Student: The target is the NrdI protein from Deinococcus.

Target sequence: MQLIYDTLTGNTRRFAHKVADLTGLEAVALKEASPQEPYLLLTYTFGSGAVPDTTRAFLQVHAPLMRGVVSSGSFHWGENFGRAGEVIAGAYGVPFVMRVNKSGNLSDARAVAEWVRAQ

Starting minibinder: SLENAEILARDILVSGDVIIHSTAYRAPDGRHHVLLEVRDEEGRVLEKAVVPIDPAADPAATMRRIARDIAGVN

Predicted complex (target, then binder):
């Protein structure tokens, strides 16, 4: 399994690398990824919680190998916190594994790593 | 929108390849907000959001804290 991340301000990249360190998996930026195996998507939420354009474009081609989604966001978004991940999970019928504030903490990364190991 | 708003503070924060532009303002109805725009190095707006803030708080300090939280910096 791979970790594929989309990031705006770096929070999602930092979280993806925390999970990579715990699992030994490769973390690849979405813009550089061409997945040939199942992957966990890590994306971001900003403001209204719309799916990022770059993530949406990637999923038009690569959704079949996606096994779950994590969304980084900010508590400042209120009810929209993590909404992009919820929308993706619903649209593609995959688990919404976790919503994470900013770059997350070690407990967040351990929870995601446990989910990855159970796949 | 900023039309007819009173500008209370502005700042920028560089975060890797993006620049976060922040504007604290008072809307005509008296409510206070921060407008956040994330721009690339060419100045294109990639994302924007409006966050309500407490009118009793210092708008510049509140604005800078929100921007740092969004960028994931201390």
């Amino acid at each position: 399994m791979q970790l594929i991340y989309d990031t705006l301000t770096g929070n999602t990249r930092r979280f993806a690398h925390k999970v990579a360190d715990l699992t030994g998996l490769e973390a690849v930026a979405l813009k550089e990824a061409s997945p040939q195996e199942p992957y966990l998507l890590l994306t971001y939420t900003f403001g209204s919680g719309a799916v990022p354009d770059t993530t949406r474009a990637f999923l038009q081609v690569h959704a079949p190998l996606m096994r779950g989604v994590v969304s980084s966001g900010s508590f400042h978004w209120g009810e929209n916190f993590g909404r992009a991940g919820e929308v993706i999970a619903g649209a593609y019928g995959v688990p919404f594994v976790m919503r994470v504030n900013k770059s997350g903490n070690l407990s967040d990364a351990r929870a995601v790593a446990e989910w990855v190991r159970a796949q | 929108s900023l039309e007819n708003a009173e500008i209370l503070a502005r700042d920028i924060l560089v975060s890797g390849d993006v620049i976060i532009h922040s504007t604290a303002y008072r809307a005509p109805d008296g409510r206070h907000h921060v407008l956040l725009e994330v721009r690339d190095e060419e100045g294109r707006v990639l994302e924007k959001a409006v966050v309500p803030i407490d009118p009793a708080a210092d708008p510049a300090a509140t604005m800078r804290r929100i921007a740092r939280d969004i960028a994931g910096v201390n």

All structures and outcomes here come from comparing computed predictions, not from measurements.

The first candidate is I66T/D69T. In the binder's helix, Ile66 rests against target His76, while Asp69 packs and hydrogen-bonds with that histidine and forms a salt bridge with target Lys102. What happens?

Tutor: It ranks far lower than the start, with no reliable bound arrangement. Threonine may offer too little nonpolar surface at 66 or lack a useful charge at 69, but the effects can't be separated here.

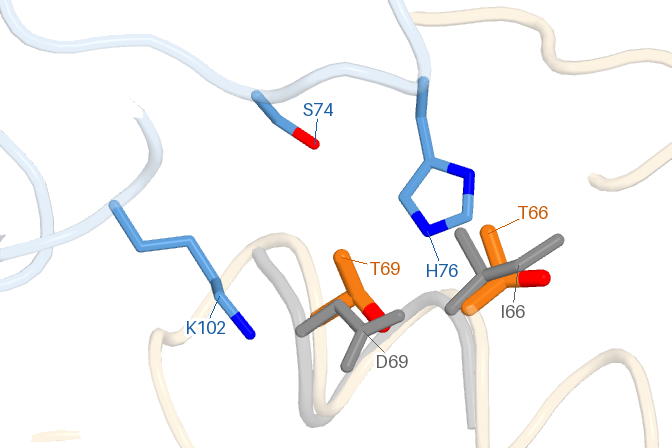
I66T/D69T laid onto the starting pose near target Ser74, His76 and Lys102, with old side chains gray, new ones orange and target residues blue. These views use one predicted model apiece and draw its polar contacts as dashes; the text goes by what most predictions agree on, which may be fewer bonds.

Student: What about S15V? Ser15, on the binder's first strand, hydrogen-bonds to the backbone of target Thr9.

Tutor: Predicted binding is stronger, and this becomes the current lead. Val15 packs against Thr9, suggesting that nonpolar contact suits this spot. Binder Glu47 also gains contact with target Tyr44, while binder Val18, Leu36 and Asp69 stop packing against target Thr9, Trp77 and His76, respectively.

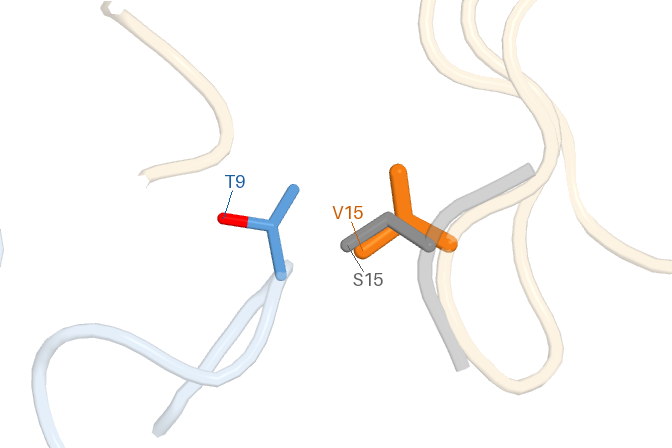
S15V beside target Thr9.

Student: And G72W? Gly72, in a binder loop, only grazes target Asn11, Arg14 and Lys102.

Tutor: That ranks far below the current lead. Trp72 lies against target Gly10 and Arg14, and binder Leu36 regains target Trp77. These added contacts don't explain the drop; perhaps the loop needs glycine's flexibility.

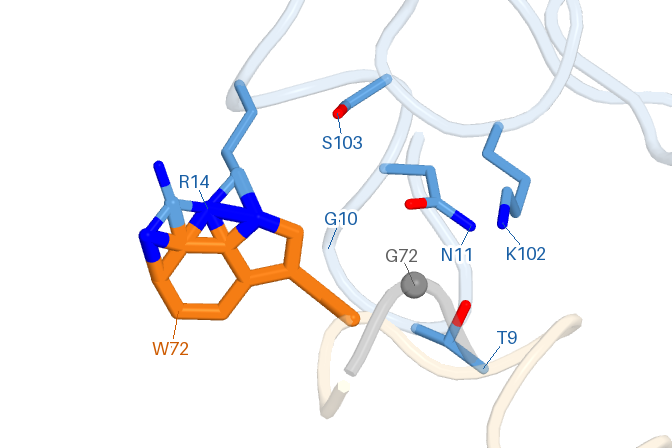
G72W among target Thr9, Gly10, Asn11, Arg14 and Lys102.

Student: How does V51Q/D69Q fare? Val51, on the binder's fourth strand, touches target Trp77, and Asp69 hydrogen-bonds to target His76.

Tutor: Predicted binding is much weaker, and the binder can't be placed with confidence. A polar amide beside the tryptophan could be responsible, as could the lost charge at 69.

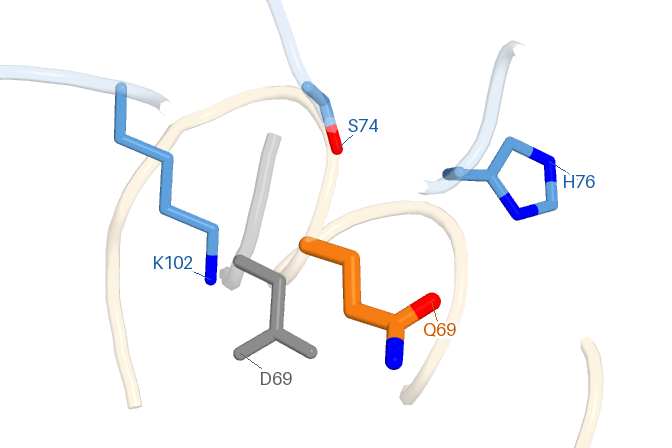
D69Q with target Ser74, His76 and Lys102.

Student: V15Q replaces the binder valine that sits against target Thr9. What follows?

Tutor: It ranks lower, so Val15 stays. Gln15 still touches Thr9, binder Asp69 gains a salt bridge to target Lys102, and binder Leu36 and Ile70 gain contacts too. Since those gains don't compensate, a compact nonpolar side chain probably fits position 15 better than polar serine or glutamine.

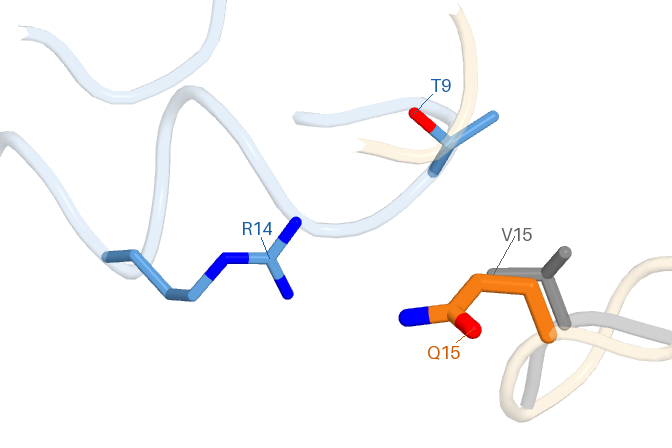
V15Q near target Thr9 and Arg14.

Student: What does A71L do? Ala71, in the binder's helix, hydrogen-bonds through its backbone to target Arg14 in the starting design.

Tutor: The candidate ranks far lower and yields no dependable complex. Leucine has the same backbone groups, so the likely trouble is fitting its larger side chain.

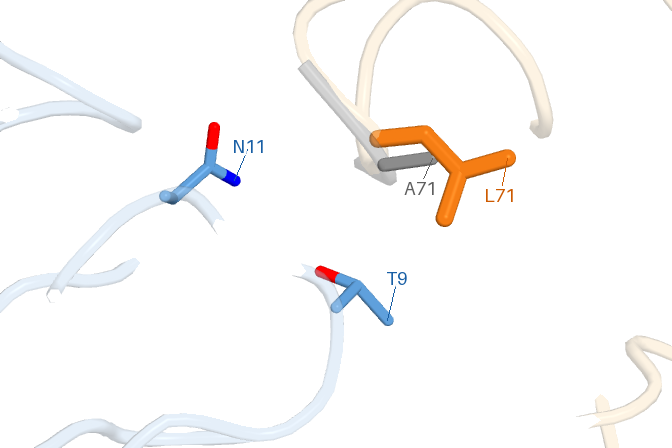
A71L beside target Thr9 and Asn11.

Student: Next is V38P/I70V. Val38, on the binder's third strand, contacts target Leu8 and Phe46. Binder Ile70 touches target Phe46, His76 and Trp77, and its backbone hydrogen-bonds to target Asn11.

Tutor: This ranks higher, and both edits join the current lead. Pro38 keeps the same partners, and Val70 keeps all but Phe46. Binder Leu36 now meets target Phe46 and Trp77, and binder Ala71 meets target Thr9. The nonpolar surfaces may settle together more closely, though neither edit can be credited alone.

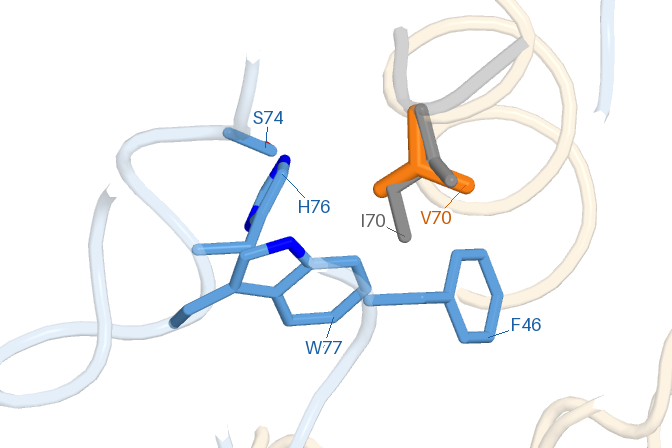
I70V among target Phe46, Ser74, His76 and Trp77.

Student: And I20F/D69K? Ile20, on the binder's second strand, hardly reaches target Thr9. Asp69 hydrogen-bonds to target His76 and lies against target Lys102 in a salt bridge.

Tutor: Predicted binding is far weaker, with no trustworthy placement. Lys69 might repel Lys102, and Phe20 might crowd its neighbours; either could account for it.

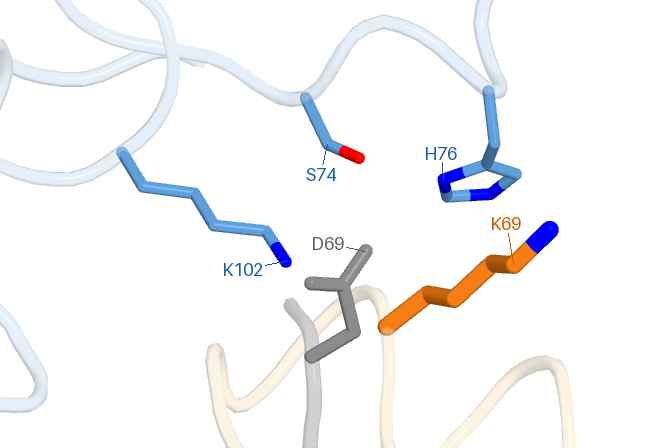
D69K near target Ser74, His76 and Lys102.

Student: What about E47T? Glu47, in a binder loop, lies along target Leu8, Tyr44 and Phe46 and hydrogen-bonds to the tyrosine.

Tutor: It falls far below the current lead, and its position on the target is uncertain. Short, branched threonine probably can't span the surface that glutamate covers.

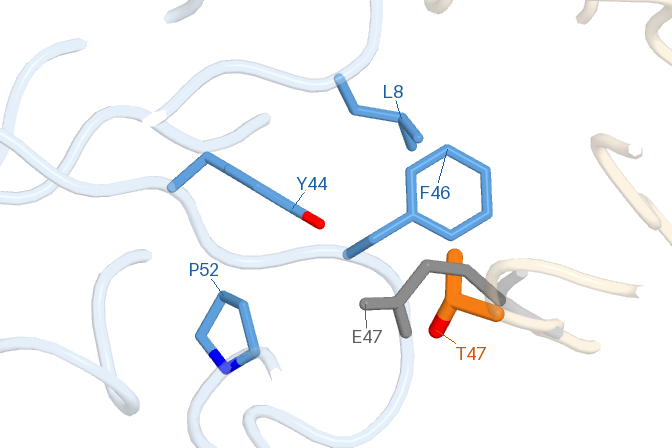
E47T laid onto the current lead's pose, with target Leu8, Tyr44, Phe46 and Pro52.

Student: And if that same glutamate, with those same contacts, becomes leucine in E47L?

Tutor: Predicted binding is weaker, so Glu47 stays. Leu47 touches target Leu8 and Phe46 but loses Tyr44, and binder Leu46 comes away from Leu8. Leucine seems to replace some of glutamate's packing while lacking its useful polar tip.

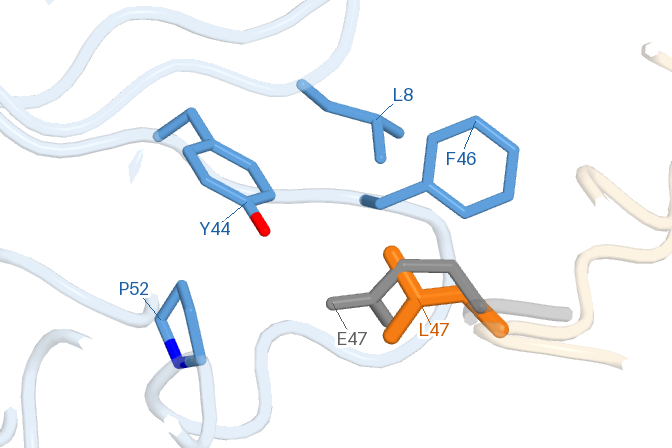
E47L with target Leu8, Tyr44, Phe46 and Pro52.

Student: P38D changes the binder proline resting on target Leu8 and Phe46. How does it rank?

Tutor: Far lower, and no convincing complex emerges. Burying a charged carboxylate against these nonpolar side chains is probably costly, whereas valine and proline both match their character.

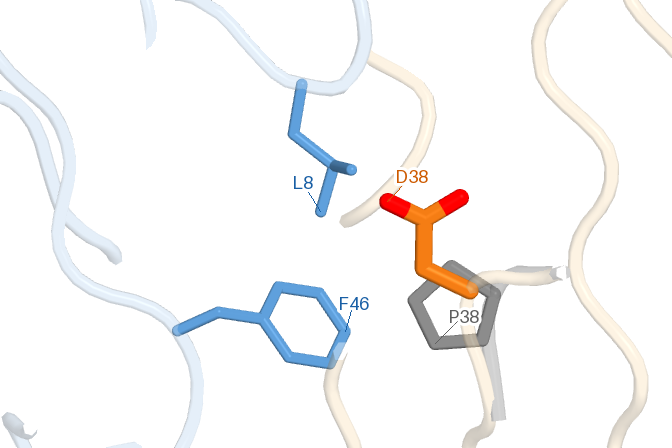
P38D laid onto the current lead's pose beside target Leu8 and Phe46.

Student: What of D69H alone? Binder Asp69 has its hydrogen bond to target His76 and its salt bridge to target Lys102.

Tutor: Predicted binding is much weaker, and the model can't settle on a bound arrangement. Histidine can form hydrogen bonds, but it is bulkier and lacks the negative charge, which suggests that aspartate's size or charge matters.

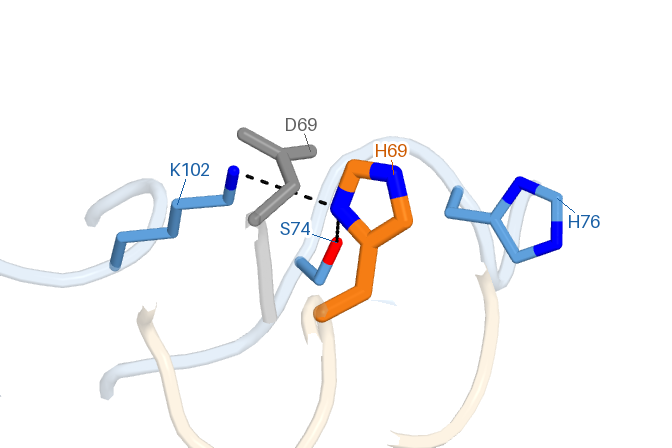
D69H beside target Ser74, His76 and Lys102.

Student: Then K48R/A49Q? Binder Lys48, in a loop, only brushes target Phe46, Gly47 and Ser48. Ala49, on the binder's fourth strand, sits against target Phe46 and Trp77.

Tutor: The pair ranks far lower, leaving no reliable contacts to read. Arginine preserves the charge at 48, so crowding of the aromatic rings by glutamine is the more plausible cause, though that edit isn't isolated.

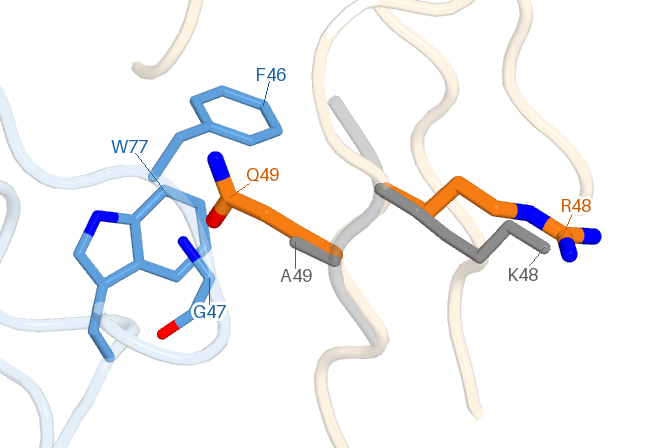
K48R/A49Q laid onto the current lead's pose near target Phe46, Gly47 and Trp77.

Student: A49G removes that alanine's methyl group from beside target Phe46 and Trp77. What is the result?

Tutor: Predicted binding is stronger, and Gly49 is carried into the current lead. It makes only glancing contact with target Phe46, Gly47 and Trp77, and binder Leu36 loses its contact with Trp77. The contacts don't explain the gain, though the rings may benefit from extra room.

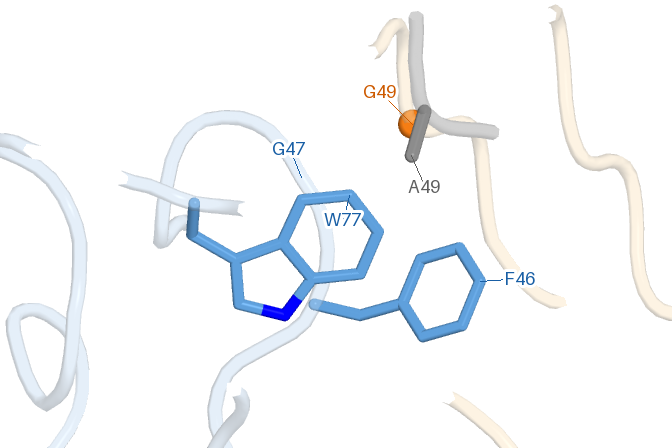
A49G with target Phe46, Gly47 and Trp77.

Student: How about D69G? In the current lead, Asp69 hydrogen-bonds to target His76.

Tutor: It ranks far lower. Gly69 makes a backbone hydrogen bond to target Lys102, but the bond to His76 is gone. Losing the carboxylate is a likely cause, and glycine may also loosen the helix.

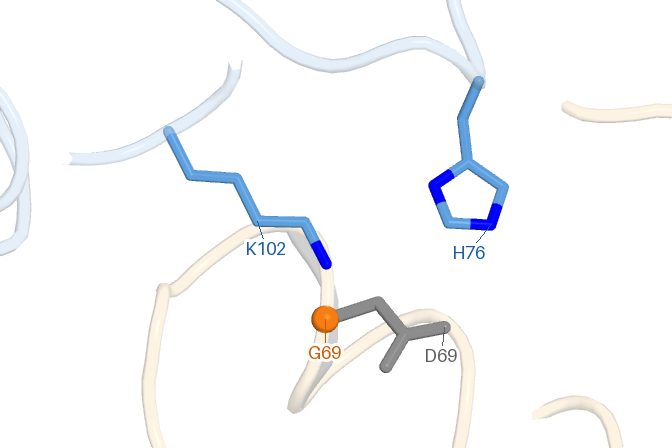
D69G near target His76 and Lys102.

Student: L46F/E47L alters a binder loop where Leu46 touches target Leu8 and Glu47 touches target Tyr44 and Phe46. How does it compare?

Tutor: Predicted binding is weaker. Both new residues keep those partners, so the contacts offer little explanation. E47L also ranks lower on its own in the earlier comparison, so it may contribute here, and the effect of L46F is unknown.

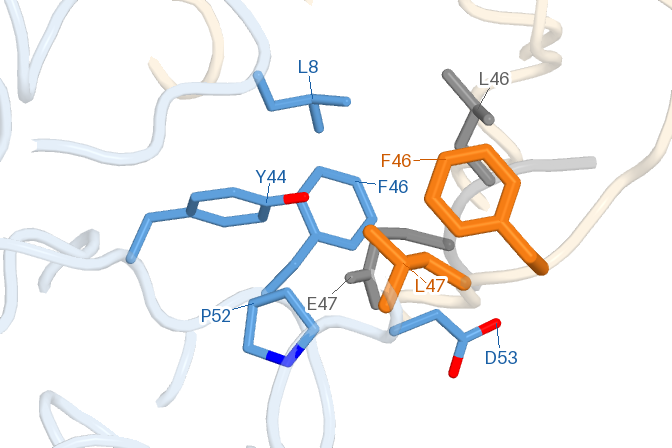
L46F/E47L among target Leu8, Tyr44, Phe46, Pro52 and Asp53.

Student: What happens with V70D? Binder Val70 now contacts target Phe46, His76 and Trp77, with its backbone hydrogen-bonded to target Asn11.

Tutor: The ranking is about unchanged, and the current lead keeps valine. Asp70 retains the backbone bond and the His76 packing, loses Phe46 and Trp77, and hydrogen-bonds to target Ser74 and His76. The new polar bonds appear to offset the lost packing.

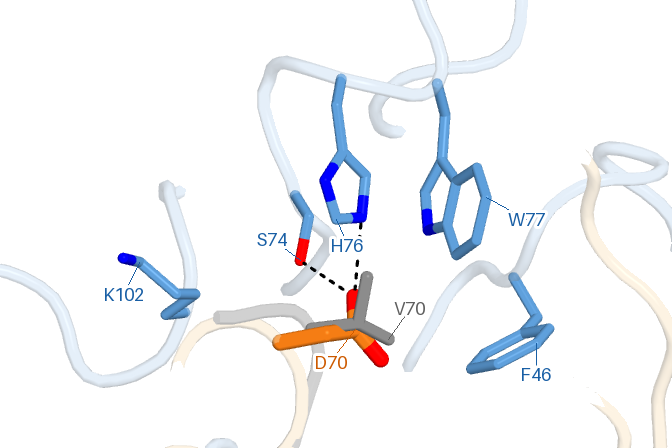
V70D with target Phe46, Ser74, His76, Trp77 and Lys102.

Student: And A71T? Binder Ala71 nestles against target Thr9 and hydrogen-bonds to it through the backbone.

Tutor: This candidate ranks lower. Thr71 still touches Thr9 but loses the hydrogen bond, and binder Gly72 loses its backbone bond to target Arg14. Binder Glu47 also trades target Tyr44 for Leu8. As with leucine at 71, extra bulk probably disturbs the fit of the helix end.

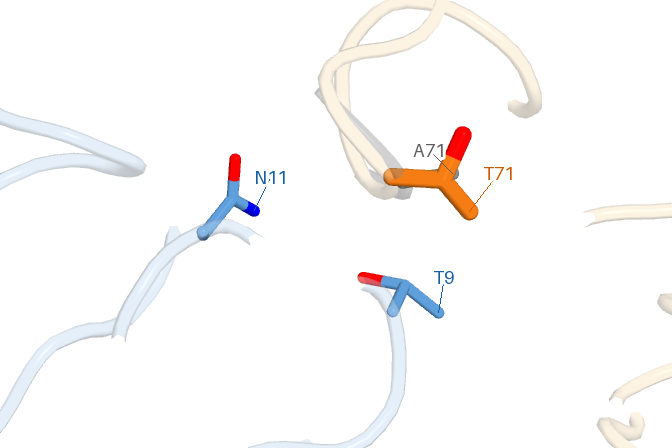
A71T beside target Thr9 and Asn11.

Student: Which design comes out best overall?

Tutor: The one carrying S15V/V38P/A49G/I70V. It ranks far higher than the start, and its interface is predicted with confidence.

Final sequence: SLENAEILARDILVVGDVIIHSTAYRAPDGRHHVLLEPRDEEGRVLEKGVVPIDPAADPAATMRRIARDVAGVN

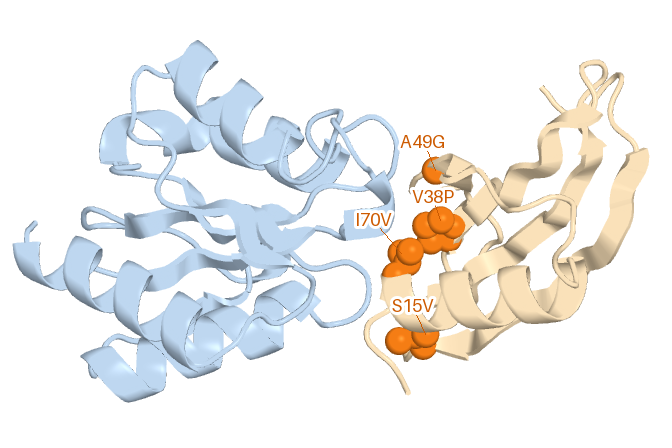
The whole final complex, with the target pale blue, the binder pale orange and side chains that differ from the start as orange spheres.

Student: So what does this target want from a binder?

Tutor: The predictions favor modestly sized nonpolar side chains over target Leu8, Thr9, Phe46, His76 and Trp77. Binder Val15 covers Thr9; Val18, Leu36, Pro38 and Leu46 share Leu8 and Phe46; and Val51, Ile66 and Val70 gather around His76 and Trp77. Pro38 and Val70 are supported as a pair, and aspartate does about as well at 70, where it finds polar partners.

They also favor two acidic binder residues: Asp69, which hydrogen-bonds to target His76, and Glu47, which reaches across target Tyr44 and Phe46. Every candidate replacing Asp69 ranks far lower. Elsewhere small residues do best, with binder Gly49 beside the aromatic rings, and Ala71 and Gly72 offering their backbones to target Thr9 and Arg14. The changes to avoid in the binder are extra bulk at 71, 72 and probably 49, a polar side chain at 15, a negative charge at 38, and loss of the acids at 47 and 69.